The target is an antitoxin epsilon/PezA domain-containing protein from Selenomonadaceae.

Target sequence: MRTKGGDTMTLEYNVTIHLEVLREGFAELLSDIRRFKDFVGVAAMDQRHPLAIFEKQVIGLYHGILGSGYNTMADVQELKGQLIFARAYIREMETEYAGELQRTGA

Starting nanobody, numbered sequentially along the chain: QVQLVESGGGLVQAGGSLRLSCAASGSISSLSHVGWYRQAPGKERELVAAIFIRSGITYYADSVKGRFTISRDNAKNTVYLQMNSLKPEDTAVYYCAARRRPFSSEYWGQGTQVTVSS

Predicted complex (target, then binder):
Amino acid sequence: MRTKGGDTMTLEYNVTIHLEVLREGFAELLSDIRRFKDFVGVAAMDQRHPLAIFEKQVIGLYHGILGSGYNTMADVQELKGQLIFARAYIREMETEYAGELQRTGA
Amino acid sequence: QVQLVESGGGLVQAGGSLRLSCAASGSISSLSHVGWYRQAPGKERELVAAIFIRSGITYYADSVKGRFTISRDNAKNTVYLQMNSLKPEDTAVYYCAARRRPFSSEYWGQGTQVTVSS
């Protein structure tokens, strides 16, 4: 018995579906960055702080996806890599912050 | 400036192994991360594996997880990609790339060919 749903389920090759997934990933990441910045107390004027630089880059990518600045499979692959690196980077920074609290154990 | 030179590519039978090296001209401790990318004919370049230099955190693409291992030797300023259980679909030009800071300009090697025959 054949169904009609099979032809519409090639979503893994659909650039639009991939970009929707990536948009949600970057939005979640941006929320996590902002929460961590608030937690560690990054000054609003400290544009050189690694978290501030990181947030600015993530904002740019997120707005690029919203603004239809990306529309090819090559764009999808680039954004996937950037999301992977960005997620690992925030984990690294969280780990280092926890380690600094331990070392300064004031 | 950092220069990256890949080596270790070649022709290998399916099921075989190769070890790629990415040698940096300067200290890798000044880098945020090093990644291995590959590009097969007619396909877009994809990130295969990466290592964050300070923390040692690693990433692997699902297609290579369990078969490839990325590692570093800070004293030799070299990052390695051990590739085991190679398949014909692993055939590609492999590139290493690095950044000093997240989202800064990337430094790229010239690439090394890996060919896996069936």
């Amino acid at each position: 018995m054949r169904t009609k749903g099979g032809d519409t389920m090639t979503l893994e090759y659909n650039v639009t579906i991939h970009l929707e997934v990536l948009r949600e990933g970057f939005a979640e990441l941006l929320s996590d960055i902002r929460r961590f910045k608030d937690f560690v107390g990054v000054a609003a004027m400290d544009q050189r702080h690694p978290l501030a630089i990181f947030e600015k880059q993530v904002i740019g990518l997120y707005h690029g996806i919203l603004g239809s600045g990306y529309n090819t499979m090559a764009d999808v692959q680039e954004l996937k890599g950037q999301l992977i690196f960005a997620r690992a980077y925030i984990r690294e920074m969280e780990t280092e912050y926890a380690g600094e609290l331990q070392r300064t154990g004031a | 400036q950092v220069q990256l030179v890949e080596s270790g590519g070649g022709l290998v039978q399916a099921g075989g192994s190769l070890r790629l090296s990415c040698a940096a001209s300067g200290s890798i401790s000044s880098l945020s991360h090093v990644g291995w990318y590959r590009q097969a004919p007619g396909k877009e370049r994809e990130l295969v594996a990466a290592i964050f230099i300070r923390s040692g955190i690693t990433y692997y693409a699902d297609s290579v997880k369990g078969r490839f291992t990325i590692s570093r030797d800070n004293a030799k300023n070299t990052v390695y990609l051990q590739m085991n259980s190679l398949k014909p679909e692993d055939t590609a030009v492999y590139y290493c790339a690095a950044r000093r800071r997240p989202f800064s300009s990337e430094y790229w090697g010239q690439g090394t060919q890996v060919t896996v025959s069936s």

All structures and binding effects here are computed predictions that experiments would have to confirm.

## Step 1: H33->P

What's the call on H33->P: keep, cut, or indifferent? Cut; predicted binding worsens. Proline replaces a polar ring in the binder's CDR1 and constrains the backbone. Neither version settles into a reliable position on the target, so contacts can't explain the drop. The starting design remains our reference, the best so far.

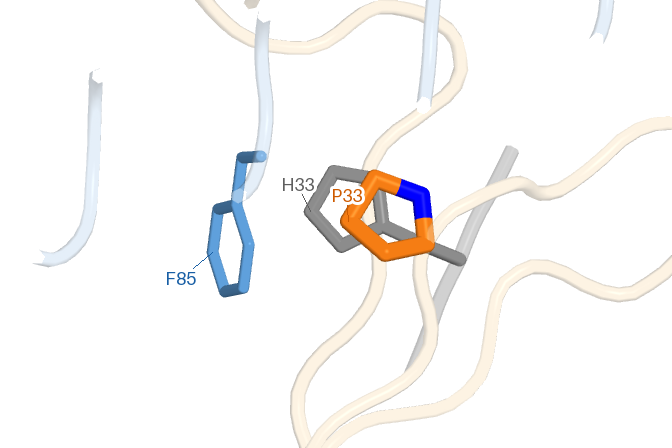
H33->P near target F85, with the old side chain in gray, the new one in orange and target residues in blue. These views use one predicted model apiece and draw its polar contacts as dashes; the description keeps to bonds found in a majority of the models.

## Step 2: Y59->G + P102->F + F103->L

True or false: Y59->G + P102->F + F103->L strengthens binding to the target. True; predicted binding improves greatly, and this becomes the reference.

The nanobody now has a well-defined place on the target's helices. In CDR3, F102 nestles against target F54, F85, A86 and Y89, a largely aromatic patch well suited to a phenyl ring, while L103 rests on target Q57. In CDR2, G59 just brushes target I84 and R91. The three swaps arrive together, so this step can't divide the credit.

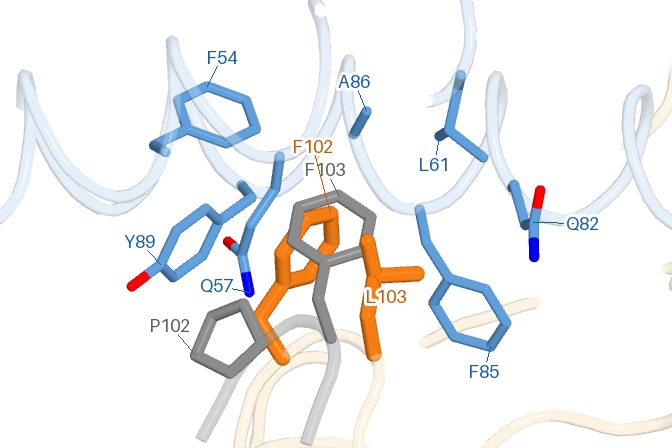
P102->F and F103->L with target F54, Q57, F85, A86 and Y89.

## Step 3: A50->F

Would A50->F make a stronger or a weaker candidate? Much weaker, the prediction says, so alanine stays.

The binder's A50, in CDR2, sits against target F85. Phenylalanine reaches target I84 and A88 as well, but other contacts give way: framework E44 leaves target M73, and binder F102 leaves target A86. The large ring probably nudges the partners out of their fit.

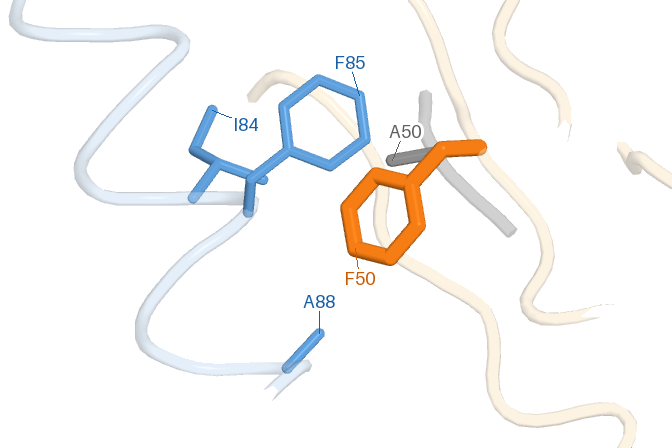
A50->F beside target I84, F85 and A88.

## Step 4: F52->N + T58->D + F102->Y

True or false: F52->N + T58->D + F102->Y would cost the binder some of its grip. True; the predicted loss is large, and all three are dropped.

In the reference, binder F52 lies across target F85, A88, Y89 and E92, T58 makes a backbone hydrogen bond to target R91, and F102 occupies the aromatic patch. The variant has no dependable docking position. Each swap adds polarity, which may suit this greasy surface poorly, but none can be blamed individually.

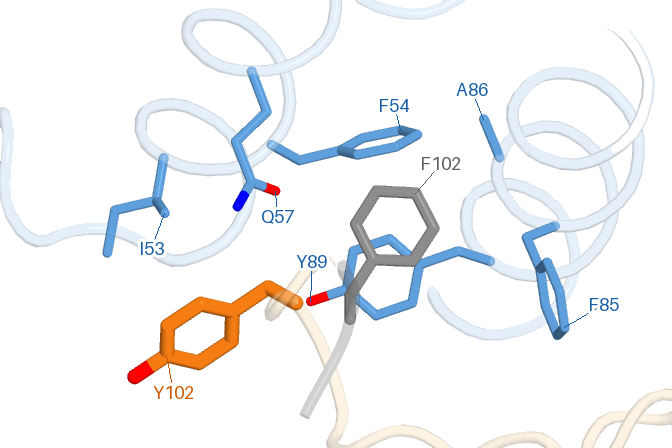
F102->Y among target I53, F54, Q57, F85, A86 and Y89.

## Step 5: I57->T

Does I57->T disrupt association with the target? Yes, the modelled association suffers, and the reference holds.

The binder's I57, in CDR2, touches target A88, R91 and E92. Threonine keeps the first two and loses E92, and a new contact between binder Y37 and target F85 doesn't make up the difference. Parting from E92 may be the cost, or the hydroxyl may sit awkwardly here.

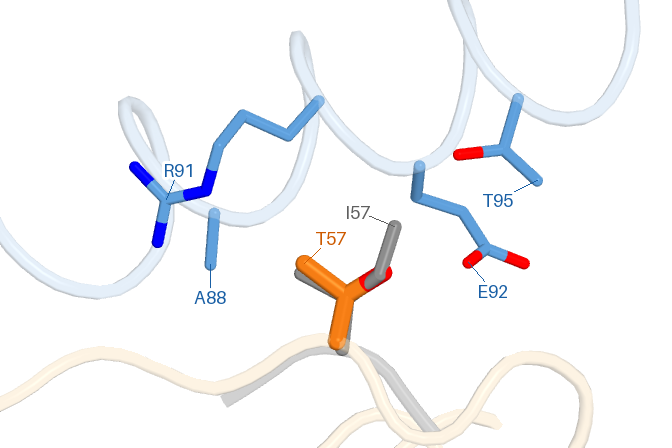
I57->T next to target A88, R91, E92 and T95.

## Step 6: G35->K + G59->S + R99->H

Keep, cut, or indifferent on G35->K + G59->S + R99->H? Cut; predicted binding falls sharply.

All three binder residues start out just grazing the target: G35 at F85, G59 at I84 and R91, and R99 at E78 and F85. After the swaps, no clear binding arrangement emerges. A long, charged lysine beside target F85 is a plausible culprit, though the other two changes could matter as well.

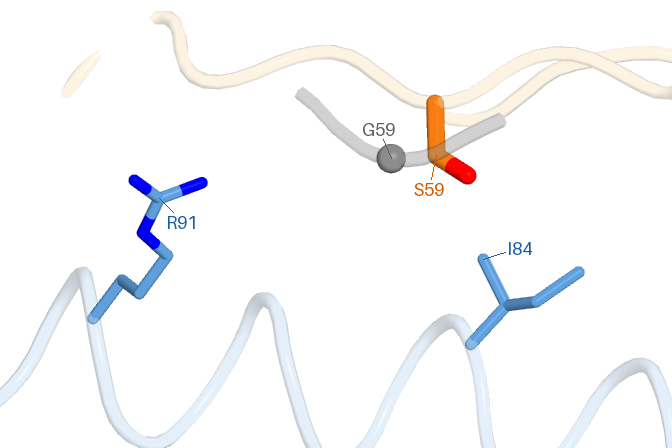
G59->S near target I84 and R91.

## Step 7: S55->Y

True or false: S55->Y strengthens binding. True; predicted binding improves, giving us a new reference.

The binder's S55, in CDR2, touches and hydrogen-bonds to target E92. Tyrosine gives up that bond but stretches along the helix, lying against E92, T95 and E96. Even charged residues like glutamate have carbon stems to lean on, and covering more of that surface probably explains the gain.

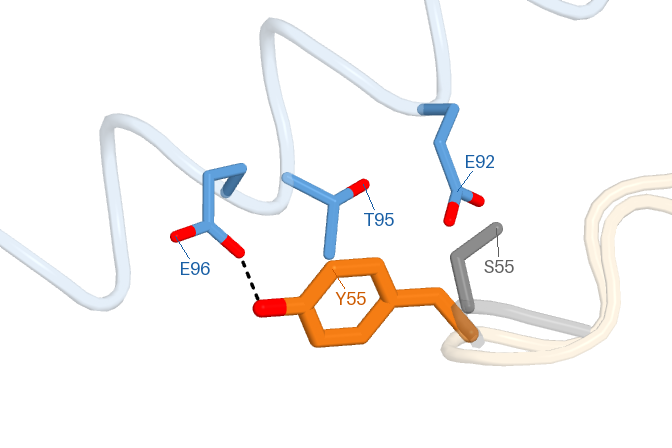
S55->Y alongside target E92, T95 and E96.

## Step 8: F102->P

Is the F102->P variant a stronger or a weaker candidate? Weaker, it seems from the model, so phenylalanine stays.

This undoes one swap from step 2. Binder F102 currently touches target F54, F85 and Y89, while the compact proline reaches only Y89. That suggests the ring's span across the aromatic patch contributed to the earlier gain.

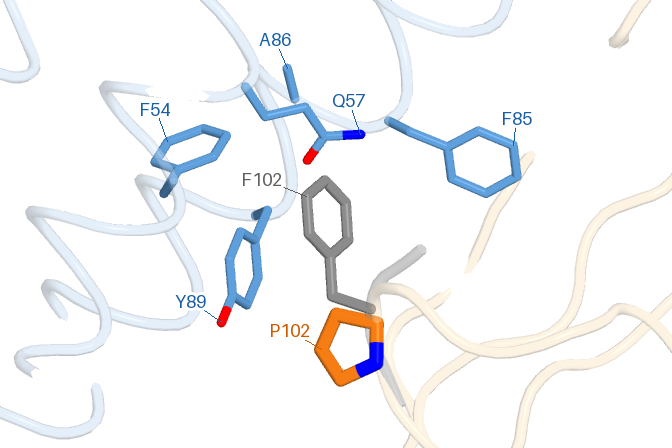
F102->P with target F54, F85 and Y89.

## Step 9: F102->K

True or false: F102->K would cost the binder some binding. True; predicted binding drops steeply, and the swap is discarded.

Lysine is long enough to reach, but it brings a positive charge to the spot between target F54, F85 and Y89, and the complex no longer has a convincing structure. Burying that charge is probably costly, which would explain why even the small, nonpolar proline does less harm.

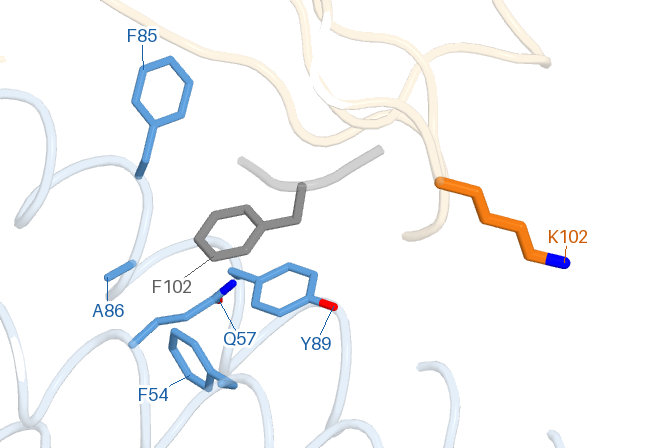
F102->K laid onto the reference's pose, near target F54, F85 and Y89.

## Step 10: R54->Y

Does R54->Y disrupt the association? Yes, severely in the prediction, so arginine stays.

The binder's R54, in CDR2, forms a salt bridge with target E96, although it also lies near the like-charged target R103. Tyrosine removes both the attraction and the repulsion, and the model can no longer place the nanobody with confidence. The salt bridge appears to be worth far more than the repulsion costs.

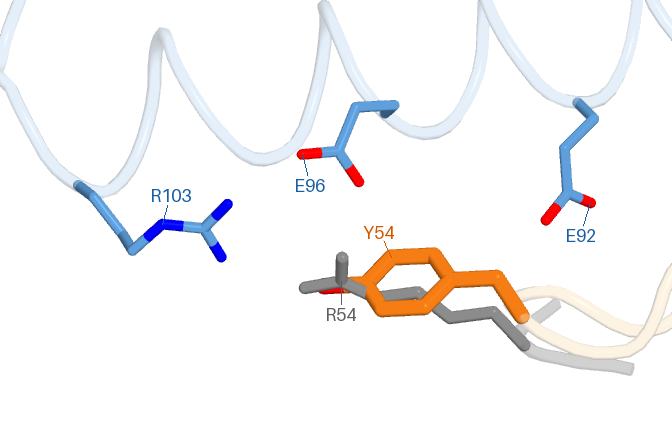
R54->Y laid onto the reference's pose, with target E92, E96 and R103.

## Step 11: G35->A

What's the call on G35->A: keep, cut, or indifferent? Cut; computed binding gets worse.

The binder's G35, in CDR1, only skims target F85, and alanine's methyl group makes firmer contact. That looks helpful, so the contacts alone don't explain the result. Perhaps the target's ring needs the room that glycine leaves.

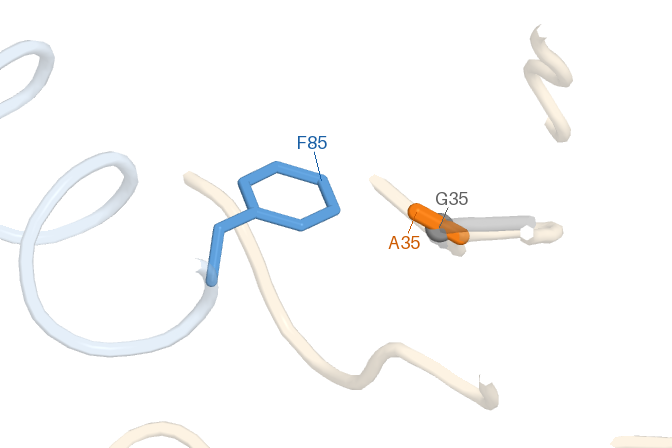
G35->A beside target F85.

## Step 12: G59->L

True or false: G59->L strengthens binding. False; predicted binding is far weaker, and glycine stays.

Binder G59 lies at the very edge of contact with target I84, A88 and R91. Leucine might seem a natural partner for the first two, yet the variant finds no reliable fit. The helix likely passes too close for a bulky side chain. The other designs lacking this glycine, with tyrosine or serine, also fail to dock clearly, though they differ elsewhere too.

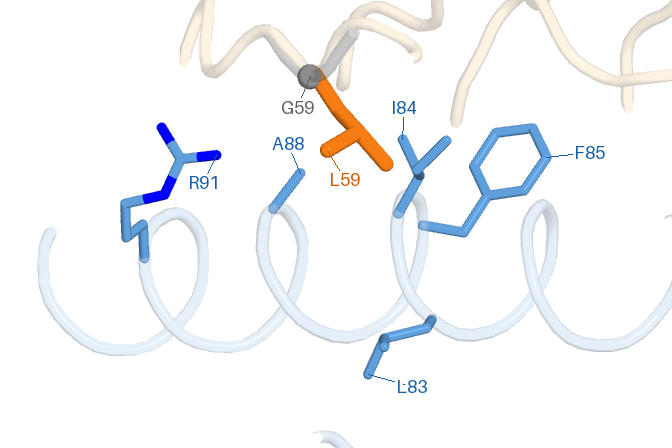
G59->L laid onto the reference's pose, near target I84, A88 and R91.

## Step 13: Y55->K

Would Y55->K give a stronger or a weaker candidate? Neither; the two are predicted to be about equivalent, and the reference keeps tyrosine.

Lysine lies against the same target residues, E92, T95 and E96. Its positive charge brings no evident bonus, despite the two glutamates. This binder position seems to reward reach along the helix, whether it comes from a ring or a long chain.

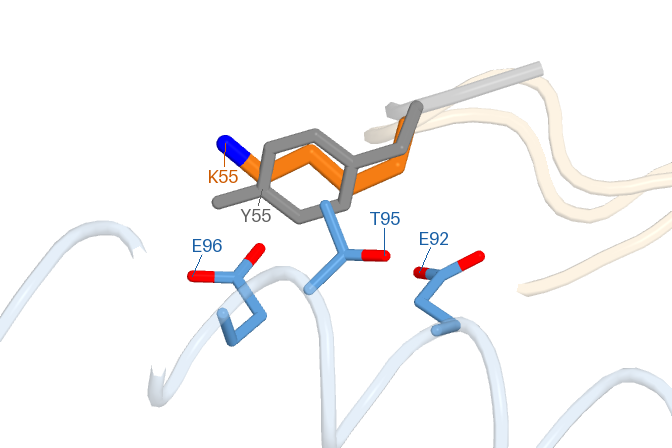
Y55->K along target E92, T95 and E96.

## Step 14: I57->A

True or false: I57->A would cost the binder some binding. False; it is predicted to gain, and it becomes the reference.

Alanine gives up isoleucine's contact with target A88 but still touches R91 and E92. Two backbone hydrogen bonds to target E92 also appear, from binder A57 and its neighbor G56. The smaller side chain probably lets CDR2 settle closer to the helix. Threonine, still branched like isoleucine, loses touch with E92 instead.

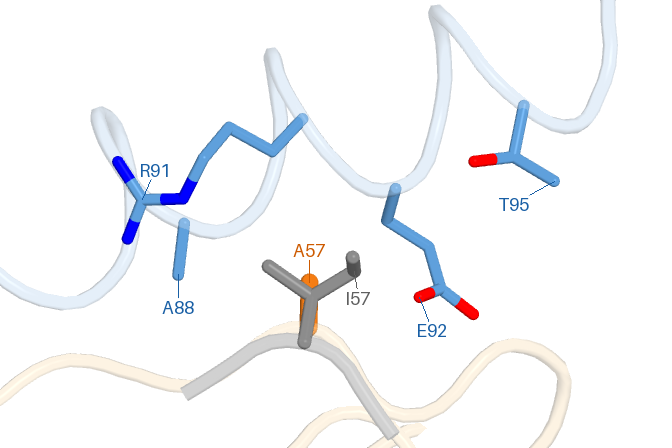
I57->A with target A88, R91, E92 and T95.

## Step 15: F52->I

Does F52->I disrupt association with the target? Yes, the predicted association weakens, so the swap is dropped.

Isoleucine at this CDR2 position keeps phenylalanine's contacts with target A88, Y89 and E92 but misses F85. CDR3 picks up others, with binder F102 meeting target Q57 and A86 and binder L103 meeting target L61, yet these don't compensate. The ring-to-ring contact with F85 appears to matter.

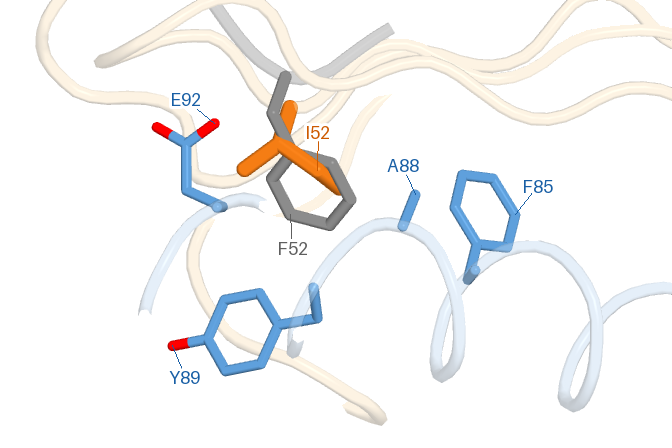
F52->I against target F85, A88, Y89 and E92.

## Step 16: A50->I

Keep, cut, or indifferent on A50->I? Indifferent; predicted binding is flat, and alanine stays.

Isoleucine touches target F85 just as alanine does. Around it, binder F102 regains a contact with F85 that the current reference lacks, while framework L47 loses one, which looks like an even trade. The position seems to have room for a medium aliphatic side chain, though not for the ring in step 3.

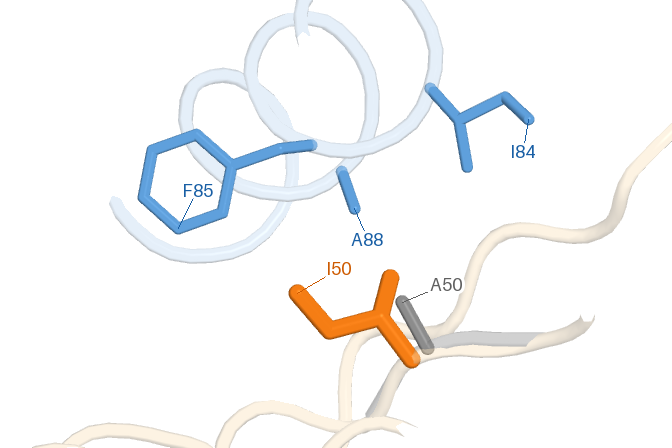
A50->I near target I84, F85 and A88.

## Step 17: L103->F

True or false: L103->F strengthens binding. False; predicted binding is essentially unchanged, so leucine stays.

Restoring the binder's original phenylalanine keeps the contact with target Q57 and adds one with target I53, to no clear benefit. Either hydrophobic side chain serves, which suggests that F103->L was not the main source of the gain in step 2.

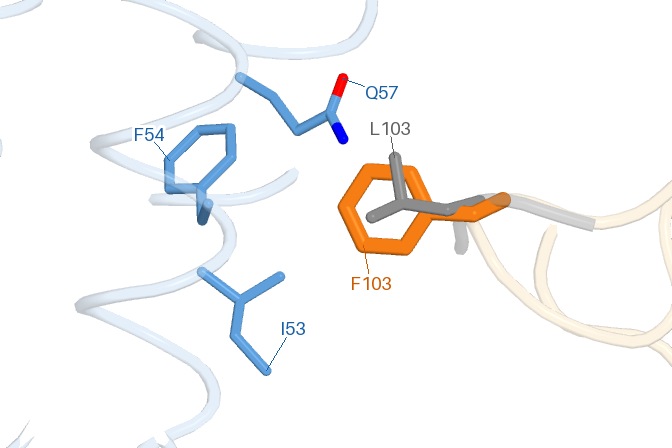
L103->F beside target I53, F54 and Q57.

## Step 18: R101->K

Is the R101->K variant a stronger or a weaker candidate? Neither; it seems equivalent in the model, and arginine is retained.

Neither side chain at this CDR3 position makes lasting contact with the target. The swap also preserves the positive charge, so the interface has little reason to respond.

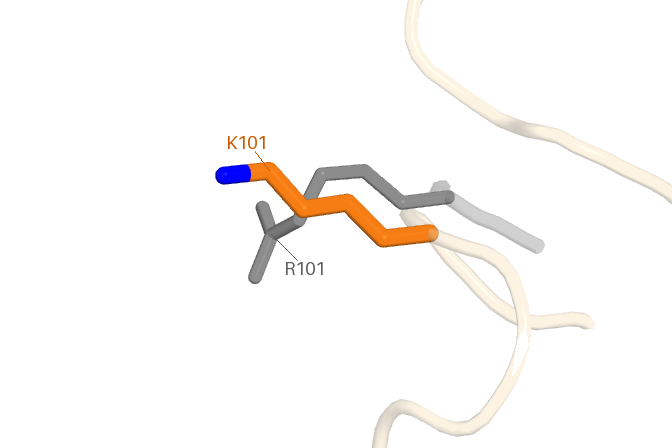
R101->K, with no target residue close enough to be drawn.

## Step 19: Y55->G

True or false: Y55->G would cost the binder some binding. True; predicted binding weakens, and tyrosine stays.

In the current reference, binder Y55 lies against target E92, T95 and E96, hydrogen-bonds to E96, and makes a backbone hydrogen bond to E92. Glycine keeps only the backbone bond. As the earlier serine and lysine versions suggest, a side chain that extends along the helix seems to earn its place.

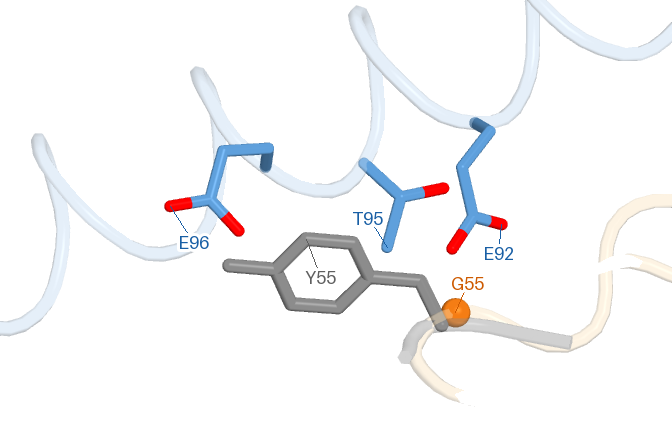
Y55->G with target E92, T95 and E96.

## What this target wants

The best design is the reference from step 14, carrying S55->Y + I57->A + Y59->G + P102->F + F103->L. It has a confidently modelled interface and is predicted to bind far better than the start.

Final sequence: QVQLVESGGGLVQAGGSLRLSCAASGSISSLSHVGWYRQAPGKERELVAAIFIRYGATGYADSVKGRFTISRDNAKNTVYLQMNSLKPEDTAVYYCAARRRFLSSEYWGQGTQVTVSS

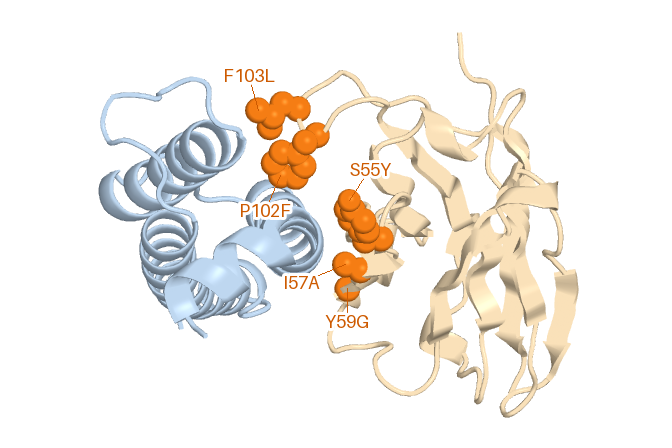
The whole final complex, with the target in pale blue, the binder in pale orange and the side chains that differ from the start as orange spheres.

The predictions favor a binder that covers the target's aromatic patch of F54, F85 and Y89, with phenylalanine at binder positions 52 and 102. Binder H33, L47 and A50 also surround target F85, and framework E44 rests on target M73, A74 and Q77. At binder position 103, either leucine or phenylalanine suits target Q57.

Farther along the F85 helix, they favor binder R54 for its salt bridge to target E96, and a long side chain such as tyrosine or lysine at 55. Alanine does best among the residues tried at 57, apparently helping the CDR2 backbone of residues 55 to 58 hydrogen-bond to target R91 and E92.

Elsewhere the predictions favor leaving room, with glycine at binder positions 35 and 59 and alanine or isoleucine at 50. The things to avoid are bulk at those tight spots, a charge at 102, and the loss of either phenylalanine ring or the salt bridge.